The target is a bacterial stress-response A/B barrel domain-containing protein. The site on it is built mainly from a loop (leucine, glycine, two valines, proline and serine) and a neighboring helix, with an arginine on a strand close by. The binder is an antibody Fv.

Target sequence: MIKHLVLFQFKEPKLKALDEAAAQLKALLGVVPSLRSMEVGVDFVKSERSMDLSLIATFDDEAGLEAYIHHPAHQEVATFIKAHALLSKACDYQF

Starting heavy and light chains: VH: EVQLVESGGGLVQPGGSLRLSCAASGFTLDNNFMSWVRQAPGKGPEWVANIIVSSDKPHYVDSVKGRFTISRDNAKNSLYLQMNSLRAEDTAVYYCARQDQDTFAFEYWGQGTLVTVSS VL: DIQMTQSPSSLSASVGDRVTVTCRASEFVYNYVNWYQQKPGKAPKVLIYAANNLQSGVPSRFSGSGSGTDFTLTISSLQPEDFATYYCQQNWGLPWTFGQGTKLEIK

The two are predicted to dock like this:
């Protein structure tokens, strides 16, 4: 199985944008056929090294991850996040 | 044994309302992807609405948005479709269906309930 | 919305024939296509999921192939119980959409 982890830093003002991003990401489950699970969290520590938002998604294989990346529903969420994000970092691994 | 039993269909005039029910047994709704799928006479199936446990957000085909509301009652293990402002094109057999979470196939269907919208 | 176009709309065949039904998606849907059989007065029954996987309990004479936009259901040796209407359905993008159907009739 594949785990897809992404961390995001958002532009200010960000509280509403973080809530909306989290809701849109969670709503992908049951919409994107390759997506097996989606966990989304908003950071509470808010330190210098903290990011604002995380997702952890799972897929059966790399083909499922590729399908997710190109899925229109995911691309709509990615467009929203890109409009509000300063940066993102990802880690994809087998488990 | 998984079973889905629809009820509440009937004859209604345009602009009228009906509430469809689907009683589920052999599984719990709250852990599943549930849909209403309709089929007009002589036509192929049309997916109408679903409700997905994790997001608690329903989805609708555009032609029924604002008129139909999907809901569930976990205590009664039942799915509902409230249909308002009915039109002649809503005439169909309405199926309750469980969508498999891995394949997204409609694996279990009820026998259907007929809705006729006619003057 | 993703349109699913089936060909042919109807087909006459004899028991023992090899039958092929095709389905074309209006957009790229990877392998996210299912096939259903429906007999009069009954709900559809899934035969094939993810383009080419046989549903549990479905006879091995049914098979599916294709990816992207073009998909095929094949019945290798037609049996009397196979006279029905067949539908493809995409589950790539909401709304989930079905083809218009292929009616398979006895010759």
């Amino acid at each position: 199985m594949i785990k897809h982890l992404v961390l995001f830093q958002f532009k200010e003002p960000k509280l509403k944008a973080l809530d909306e991003a989290a809701a849109q990401l969670k709503a992908l489950l049951g919409v994107v056929p390759s997506l097996r699970s989606m966990e989304v969290g908003v950071d509470f520590v808010k330190s210098e090294r903290s990011m604002d938002l995380s997702l952890i998604a799972t897929f059966d294989d790399e083909a499922g991850l590729e399908a997710y990346i190109h899925h229109p529903a995911h691309q709509e969420v990615a467009t929203f996040i890109k409009a509000h994000a300063l940066l993102s970092k990802a880690c994809d691994y087998q488990f | 044994e998984v079973q889905l039993v629809e009820s509440g269909g009937g004859l209604v005039q345009p602009g009228g309302s009906l509430r469809l029910s689907c009683a589920a047994s052999g599984f719990t709704l709250d852990n599943n992807f549930m849909s209403w799928v309709r089929q007009a006479p002589g036509k192929g199936p049309e997916w109408v609405a679903n409700i997905i446990v994790s997001s608690d957000k329903p989805h609708y085909v555009d032609s029924v948005k604002g008129r139909f509301t999907i809901s569930r009652d976990n205590a009664k293990n039942s799915l509902y479709l409230q249909m308002n402002s009915l039109r002649a094109e809503d005439t169909a057999v309405y199926y309750c269906a469980r969508q498999d979470q891995d394949t997204f196939a409609f694996e279990y269907w009820g026998q259907g309930t007929l809705v006729t919208v006619s003057s | 919305d993703i349109q699913m176009t089936q060909s042919p709309s109807s087909l006459s065949a004899s028991v023992g024939d090899r039958v092929t039904v095709t389905c074309r998606a209006s957009e790229f849907v990877y392998n996210y296509v299912n096939w259903y059989q429906q007999k009069p007065g009954k709900a559809p029954k899934v035969l094939i999921y993810a383009a080419n996987n046989l549903q549990s309990g479905v006879p091995s004479r049914f098979s599916g192939s294709g990816s992207g936009t073009d998909f095929t259901l094949t019945i290798s040796s037609l049996q009397p119980e196979d006279f029905a209407t067949y539908y493809c359905q995409q589950n790539w993008g909401l709304p989930w959409t079905f083809g218009q159907g292929t009616k398979l009739e006895i010759k």

Numbering runs sequentially along each chain and follows no antibody scheme. The target loop spans Leu29 to Ser34, with Ala27 before it and Arg36 after it, and the other side of the site comprises Glu66, Ala67, His70, His71 and Pro72. All structures and binding outcomes here are computed, not measured. Each mutant is compared with the parent sequence, meaning the best design so far.

## Light-chain N91A

Is the light-chain N91A mutant an improvement over the parent sequence? Yes, it is predicted to bind better. In CDR-L3, Asn91 only grazes target Pro33, and Ala91 does the same, so the contacts do not explain the gain. The mutation is carried forward.

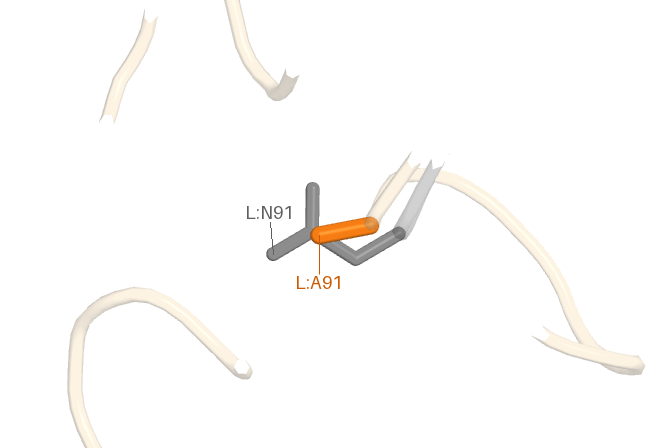
Light-chain N91A has no target residue near enough to draw; in these close-ups the old side chain is gray, the new one orange and target residues blue. These views use one predicted model apiece and draw its polar contacts as dashes; some don't hold up in repeat predictions, and the text doesn't count them.

## Heavy-chain D102Y

Is the interaction likely to be reinforced by heavy-chain D102Y? No, it is likely left as is. Asp102 in CDR-H3 rests against target Arg36, forming a salt bridge and a backbone hydrogen bond. Tyrosine keeps the packing and the hydrogen bond but loses the salt bridge, which suggests that the charge pair is dispensable. Asp102 stays.

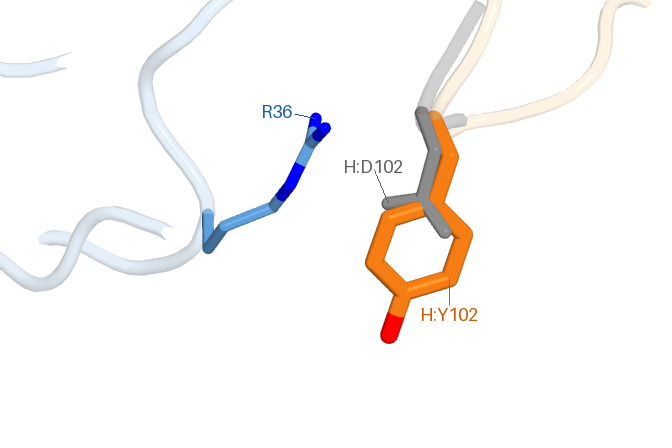
Heavy-chain D102Y beside target Arg36.

## Heavy-chain Q101Y

How would a version differing only by heavy-chain Q101Y compare in affinity? Its predicted affinity is lower. Glutamine and tyrosine at this CDR-H3 position both just brush target Arg36. The larger ring gains nothing, and the contacts give no clear cause for the loss. Gln101 is retained.

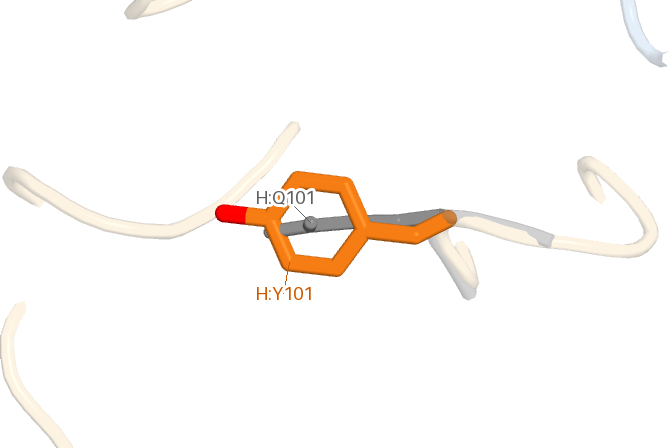
Heavy-chain Q101Y, with no target residue close enough to be drawn.

## Light-chain Y30S

Is light-chain Y30S an upgrade or a downgrade? It is a predicted downgrade. Tyr30 in CDR-L1 lies against Ala67 on the target helix, whereas serine makes no lasting contact. Light-chain Trp92 also loses its packing against target Pro33. A ring may be needed both to reach the helix and to steady that tryptophan, and Tyr30 stays.

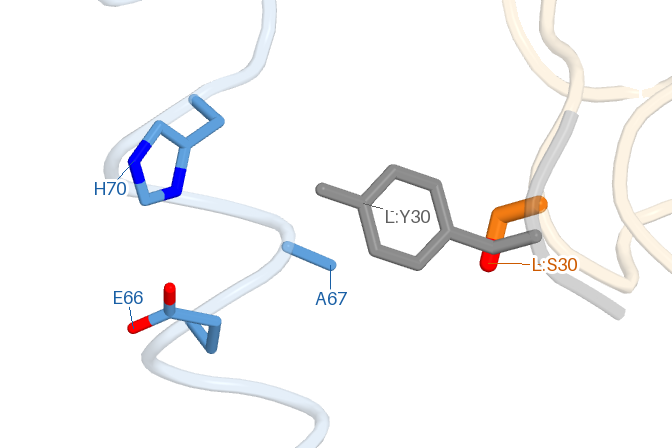
Light-chain Y30S near target Glu66, Ala67 and His70.

## Heavy-chain F104S

Does heavy-chain F104S improve on the parent sequence? No, it is predicted to be a large step backward. Phe104 in CDR-H3 covers target Gly30, Val31, Val32 and Pro33, while serine only skims Pro33.

Heavy-chain Ser55 now meets target Ala27, and heavy-chain Gln101 hydrogen-bonds to the backbone of target Arg36. These gains apparently cannot replace a hydrophobic ring over a nonpolar loop, so Phe104 is kept.

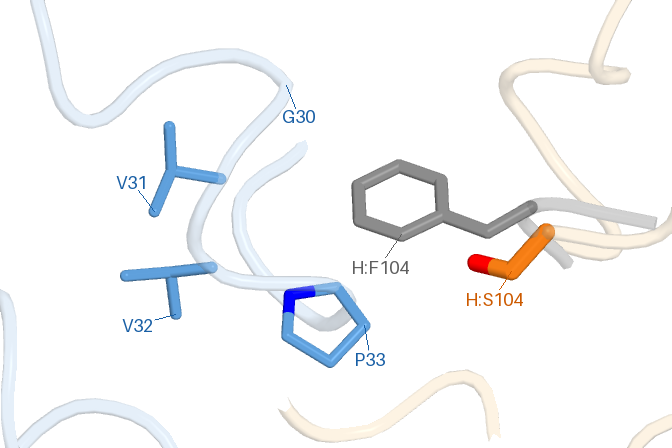
Heavy-chain F104S against target Gly30, Val31, Val32 and Pro33.

## Heavy-chain D102E and light-chain G93A

Are heavy-chain D102E and light-chain G93A together likely to reinforce the interaction? Yes, it is likely reinforced. Glu102 still leans on target Arg36, though without the aspartate's salt bridge and backbone hydrogen bond. In CDR-L3, Gly93 lightly touches target His71, and Ala93 brushes Pro72 as well.

Alanine might stiffen its loop, but the contacts offer little explanation and neither mutation can be credited alone. Both join the parent sequence.

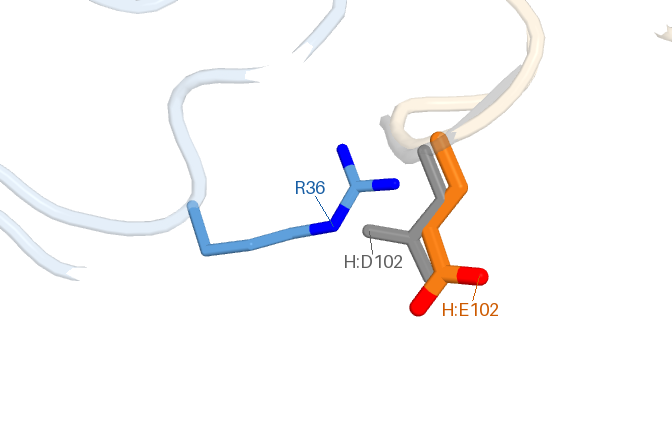
Heavy-chain D102E beside target Arg36.

## Heavy-chain F33W

How would affinity compare with heavy-chain F33W as the only change? The modelled affinity is roughly unchanged. Either ring in CDR-H1 sits against target Gly30, and heavy-chain Glu102 picks up a backbone hydrogen bond to target Arg36. The larger indole finds no further partner, which may be why it brings no advantage. Phe33 remains.

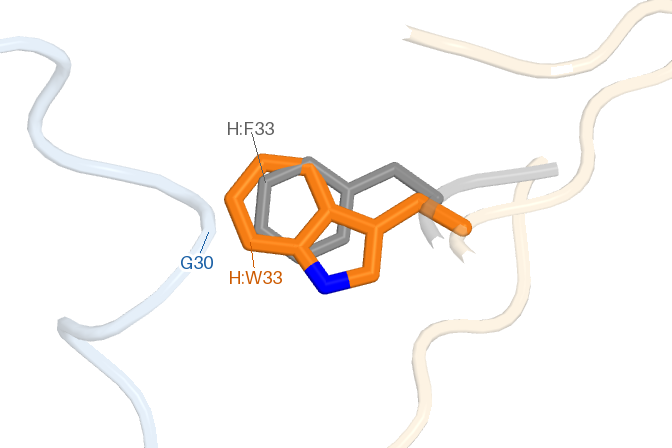
Heavy-chain F33W next to target Gly30.

## Heavy-chain F104D

For binding, is heavy-chain F104D an upgrade or a downgrade? It is predicted to be a severe downgrade. Aspartate keeps contact with target Pro33 and forms a salt bridge with Arg36, but gives up Gly30, Val31 and Val32. Heavy-chain Gln101 gains a backbone hydrogen bond to that arginine, while heavy-chain Glu102 stops packing against it.

As with serine, new polar contacts seem a poor trade for covering the loop. Phe104 stays.

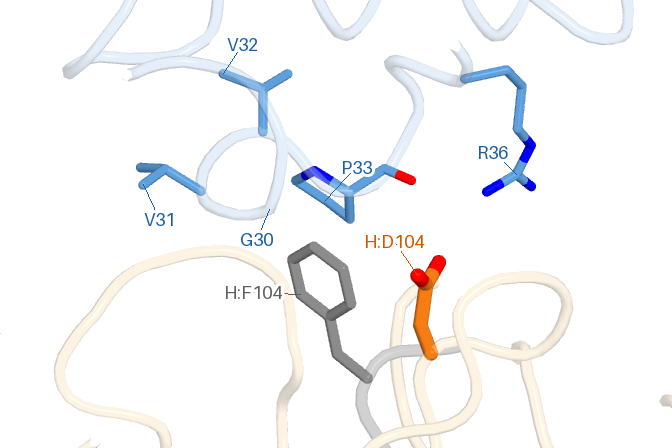
Heavy-chain F104D with target Gly30 through Pro33 and Arg36.

## Heavy-chain E102A and light-chain Y30H

Is the mutant with heavy-chain E102A and light-chain Y30H an improvement? No, its predicted binding is on par. Ala102 leaves target Arg36 and only grazes Pro33, while His30 takes over the tyrosine's contact with target Ala67. Unless the two effects cancel, position 102 needs little side chain and position 30 accepts a smaller ring. Neither mutation is adopted.

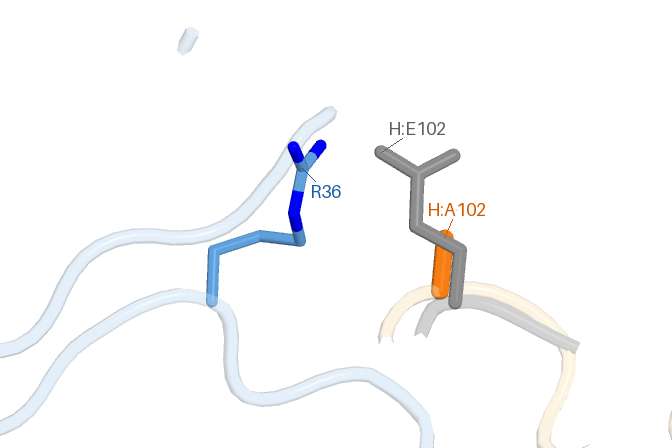
Heavy-chain E102A near target Arg36.

## Light-chain Y30W and Y32P

Is the interaction likely to be reinforced by light-chain Y30W with Y32P? No, it is likely undermined, and badly. Trp30 extends the tyrosine's contact with target Ala67 to Glu66 and His70, and Pro32 touches target Pro33 as Tyr32 does.

The contacts therefore do not account for the loss. Proline removes an aromatic ring and restricts the backbone, so it may distort CDR-L1, but the mutations cannot be separated here. Both tyrosines stay.

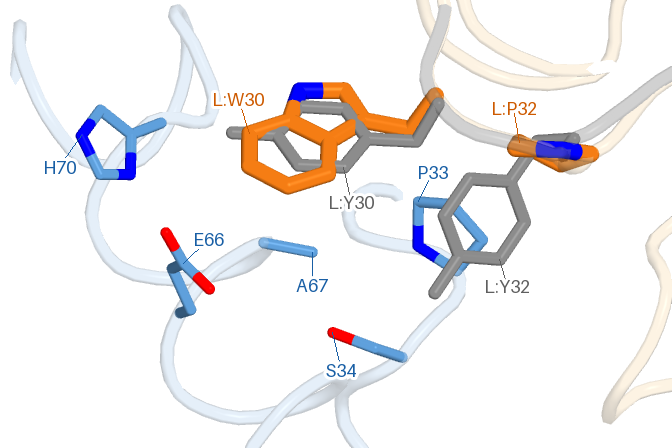
Light-chain Y30W and Y32P with target Pro33, Ser34, Glu66, Ala67 and His70.

## Heavy-chain E102D and F104S

How would a version carrying heavy-chain E102D and F104S compare in affinity? Its computed affinity is far lower. Asp102 trades the glutamate's packing against target Arg36 for a backbone hydrogen bond, and heavy-chain Gln101 bonds to the arginine's backbone. Ser104 again abandons the target loop, apart from a light touch on Pro33.

F104S alone causes a large predicted loss in an earlier parent sequence, making it the likely cause. This mutant is set aside.

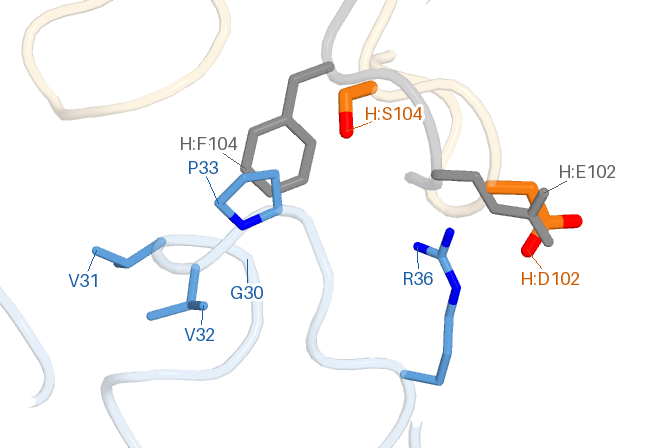
Heavy-chain F104S and E102D with target Gly30 through Pro33 and Arg36.

## Heavy-chain F33S and light-chain Y30F

Is heavy-chain F33S with light-chain Y30F an upgrade or a downgrade? Neither: the prediction is a sideways move. Ser33 loses the ring's contact with target Gly30, while heavy-chain Ser54 settles against target Leu29 and hydrogen-bonds to its backbone. Light-chain Phe30 keeps target Ala67 and adds His70.

The heavy-chain ring and the light-chain hydroxyl both look dispensable, although the new contacts may mask a cost. The parent sequence is unchanged.

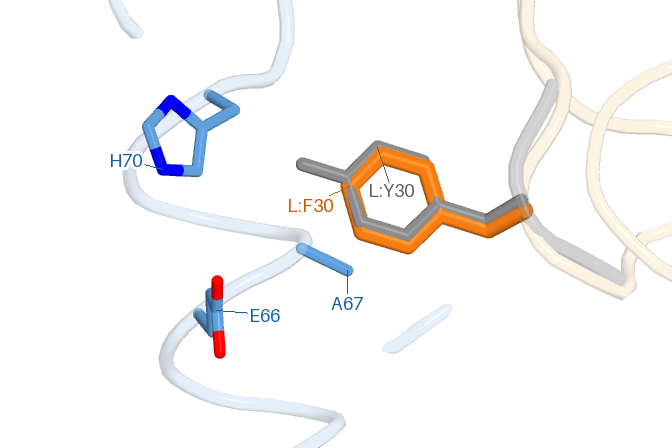
Light-chain Y30F near target Glu66, Ala67 and His70.

## Heavy-chain I52V and light-chain W92Y

Does heavy-chain I52V with light-chain W92Y improve on the parent sequence? No, it is a predicted step backward. Val52 in CDR-H2 keeps the isoleucine's contact with target Gly30. Trp92 in CDR-L3 nestles against target Pro33, Ala67, His71 and Pro72, with a backbone hydrogen bond to His71. Tyr92 retains these except Pro72 and adds hydrogen bonds to the backbones of Ala67 and His71.

Light-chain Tyr30 also reaches target Glu66, and light-chain Tyr32 reaches target Ser34. The indole's broad face may matter more than these additions, though I52V could contribute to the loss. Neither mutation is kept.

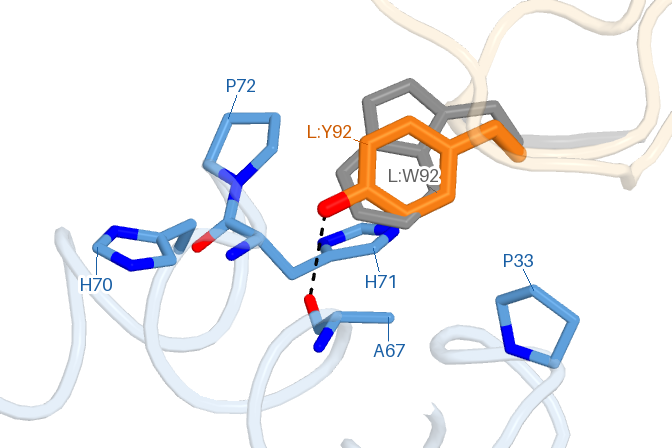
Light-chain W92Y among target Pro33, Ala67, His70, His71 and Pro72.

## Heavy-chain F104S and light-chain W92K

Are heavy-chain F104S and light-chain W92K likely to reinforce the interaction? No, it is likely to be greatly undermined. The model cannot place this mutant reliably on the target, so its contacts are unknown. It lacks both the phenylalanine over the target loop and the tryptophan between loop and helix. Since F104S is so costly alone, the lysine's share is unclear. Both rings stay.

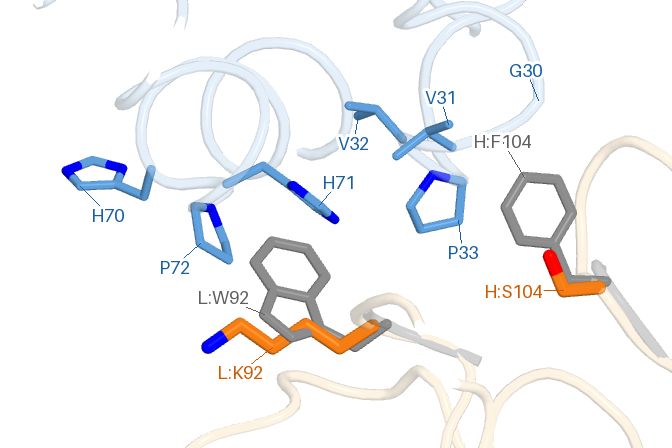
Light-chain W92K and heavy-chain F104S, laid onto the parent's pose, with target Gly30 through Pro33 and His70 through Pro72.

## Heavy-chain S54T and light-chain W92F

How would affinity compare with heavy-chain S54T and light-chain W92F? The expected affinity is lower. In CDR-H2, Thr54 packs against target Leu29, which serine only brushes. Phe92 keeps target His71, Pro72 and the backbone hydrogen bond, but no longer reaches Pro33 or Ala67.

This again suggests that a smaller ring cannot span the space tryptophan fills, although W92F is not tested alone. Both mutations are dropped.

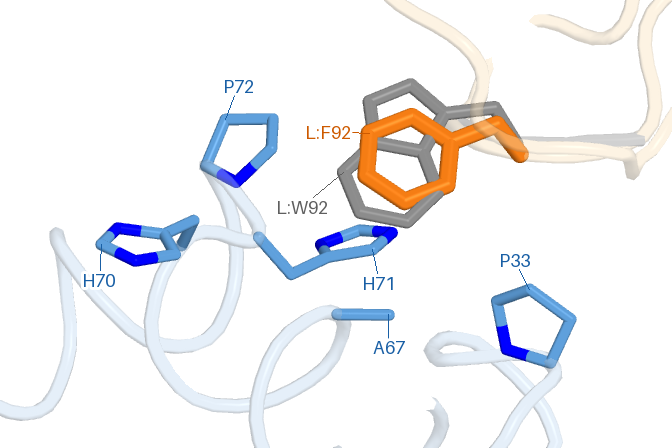
Light-chain W92F among target Pro33, Ala67, His70, His71 and Pro72.

## Heavy-chain K57I and P58T

Is heavy-chain K57I with P58T an upgrade or a downgrade? It is a predicted upgrade. Lys57 in CDR-H2 hardly meets target Ala27, whereas Ile57 packs against it, a natural match of nonpolar side chains. Neither proline nor threonine at position 58 holds a target contact, but removing proline could let the loop adjust. The gain belongs to the pair, and both are carried forward.

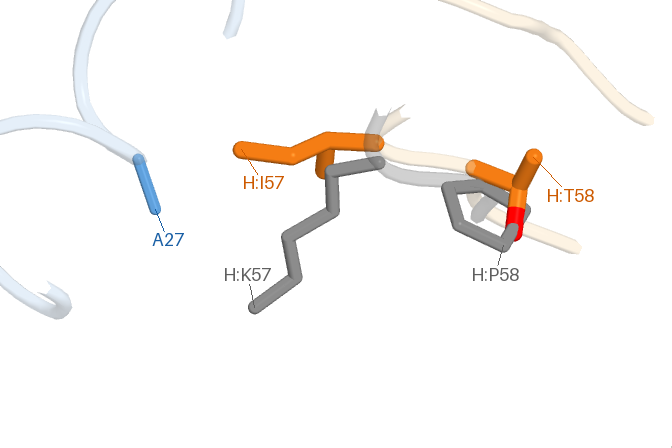
Heavy-chain K57I and P58T near target Ala27.

## Light-chain Y32I

Is the light-chain Y32I mutant an improvement over the parent sequence? No, it is predicted to bind much worse. Isoleucine still contacts target Pro33, but light-chain Trp96 loses target Val31, which heavy-chain His59 now meets.

Aromatic rings stack well against proline, and tyrosine may also support the neighboring binder loops. Either role would fit the large loss in the mutant containing Y32P. Tyr32 stays.

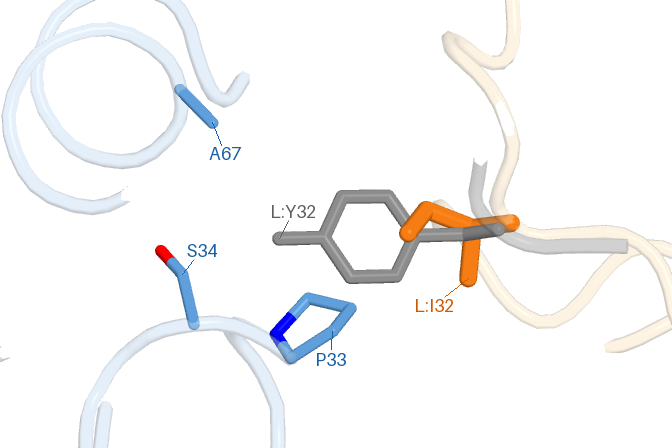
Light-chain Y32I with target Pro33, Ser34 and Ala67.

## What this target wants

The best design carries heavy-chain K57I, P58T and D102E with light-chain N91A and G93A. It is predicted to bind far better than the starting antibody, and its interface is modelled with confidence.

Final sequences: VH: EVQLVESGGGLVQPGGSLRLSCAASGFTLDNNFMSWVRQAPGKGPEWVANIIVSSDITHYVDSVKGRFTISRDNAKNSLYLQMNSLRAEDTAVYYCARQDQETFAFEYWGQGTLVTVSS VL: DIQMTQSPSSLSASVGDRVTVTCRASEFVYNYVNWYQQKPGKAPKVLIYAANNLQSGVPSRFSGSGSGTDFTLTISSLQPEDFATYYCQQAWALPWTFGQGTKLEIK

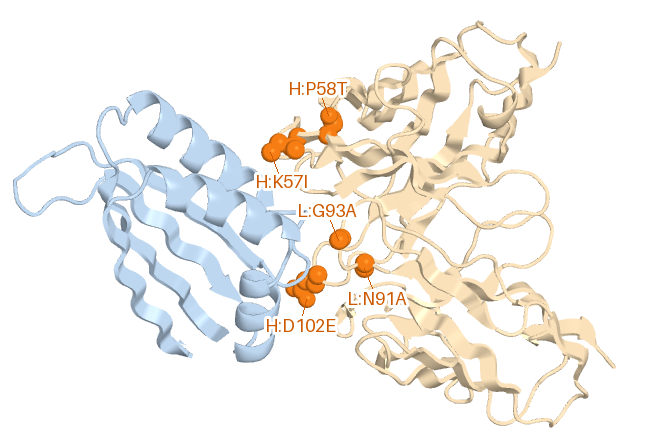
The whole final complex, with the target pale blue, the binder pale orange and side chains that differ from the start as orange spheres.

The predictions favor aromatic cover for the target loop, above all heavy-chain Phe104 over Gly30 to Pro33 and light-chain Tyr32 against Pro33. Light-chain Trp92 appears best suited to bridging Pro33 and the Ala67 to Pro72 region, though its replacements all come paired with other mutations. Light-chain position 30 seems to need a ring against target Ala67, with histidine and phenylalanine tolerated in paired mutants.

Around these, heavy-chain Ile52 meets target Gly30, and light-chain Leu94 and Trp96 meet target Val31. The predictions also favor alanines at light-chain positions 91 and 93 and heavy-chain Ile57 against target Ala27 with Thr58 beside it, although only Ala91 is tested alone. Heavy-chain positions 33 and 102 look permissive, and a salt bridge to target Arg36 appears unnecessary.

The predictions argue against small polar or charged residues at heavy-chain 104, tyrosine at heavy-chain 101, serine at light-chain 30 and nonaromatic residues at light-chain 32. On this site, they favor keeping broad nonpolar packing over trading it for hydrogen bonds or charge pairs.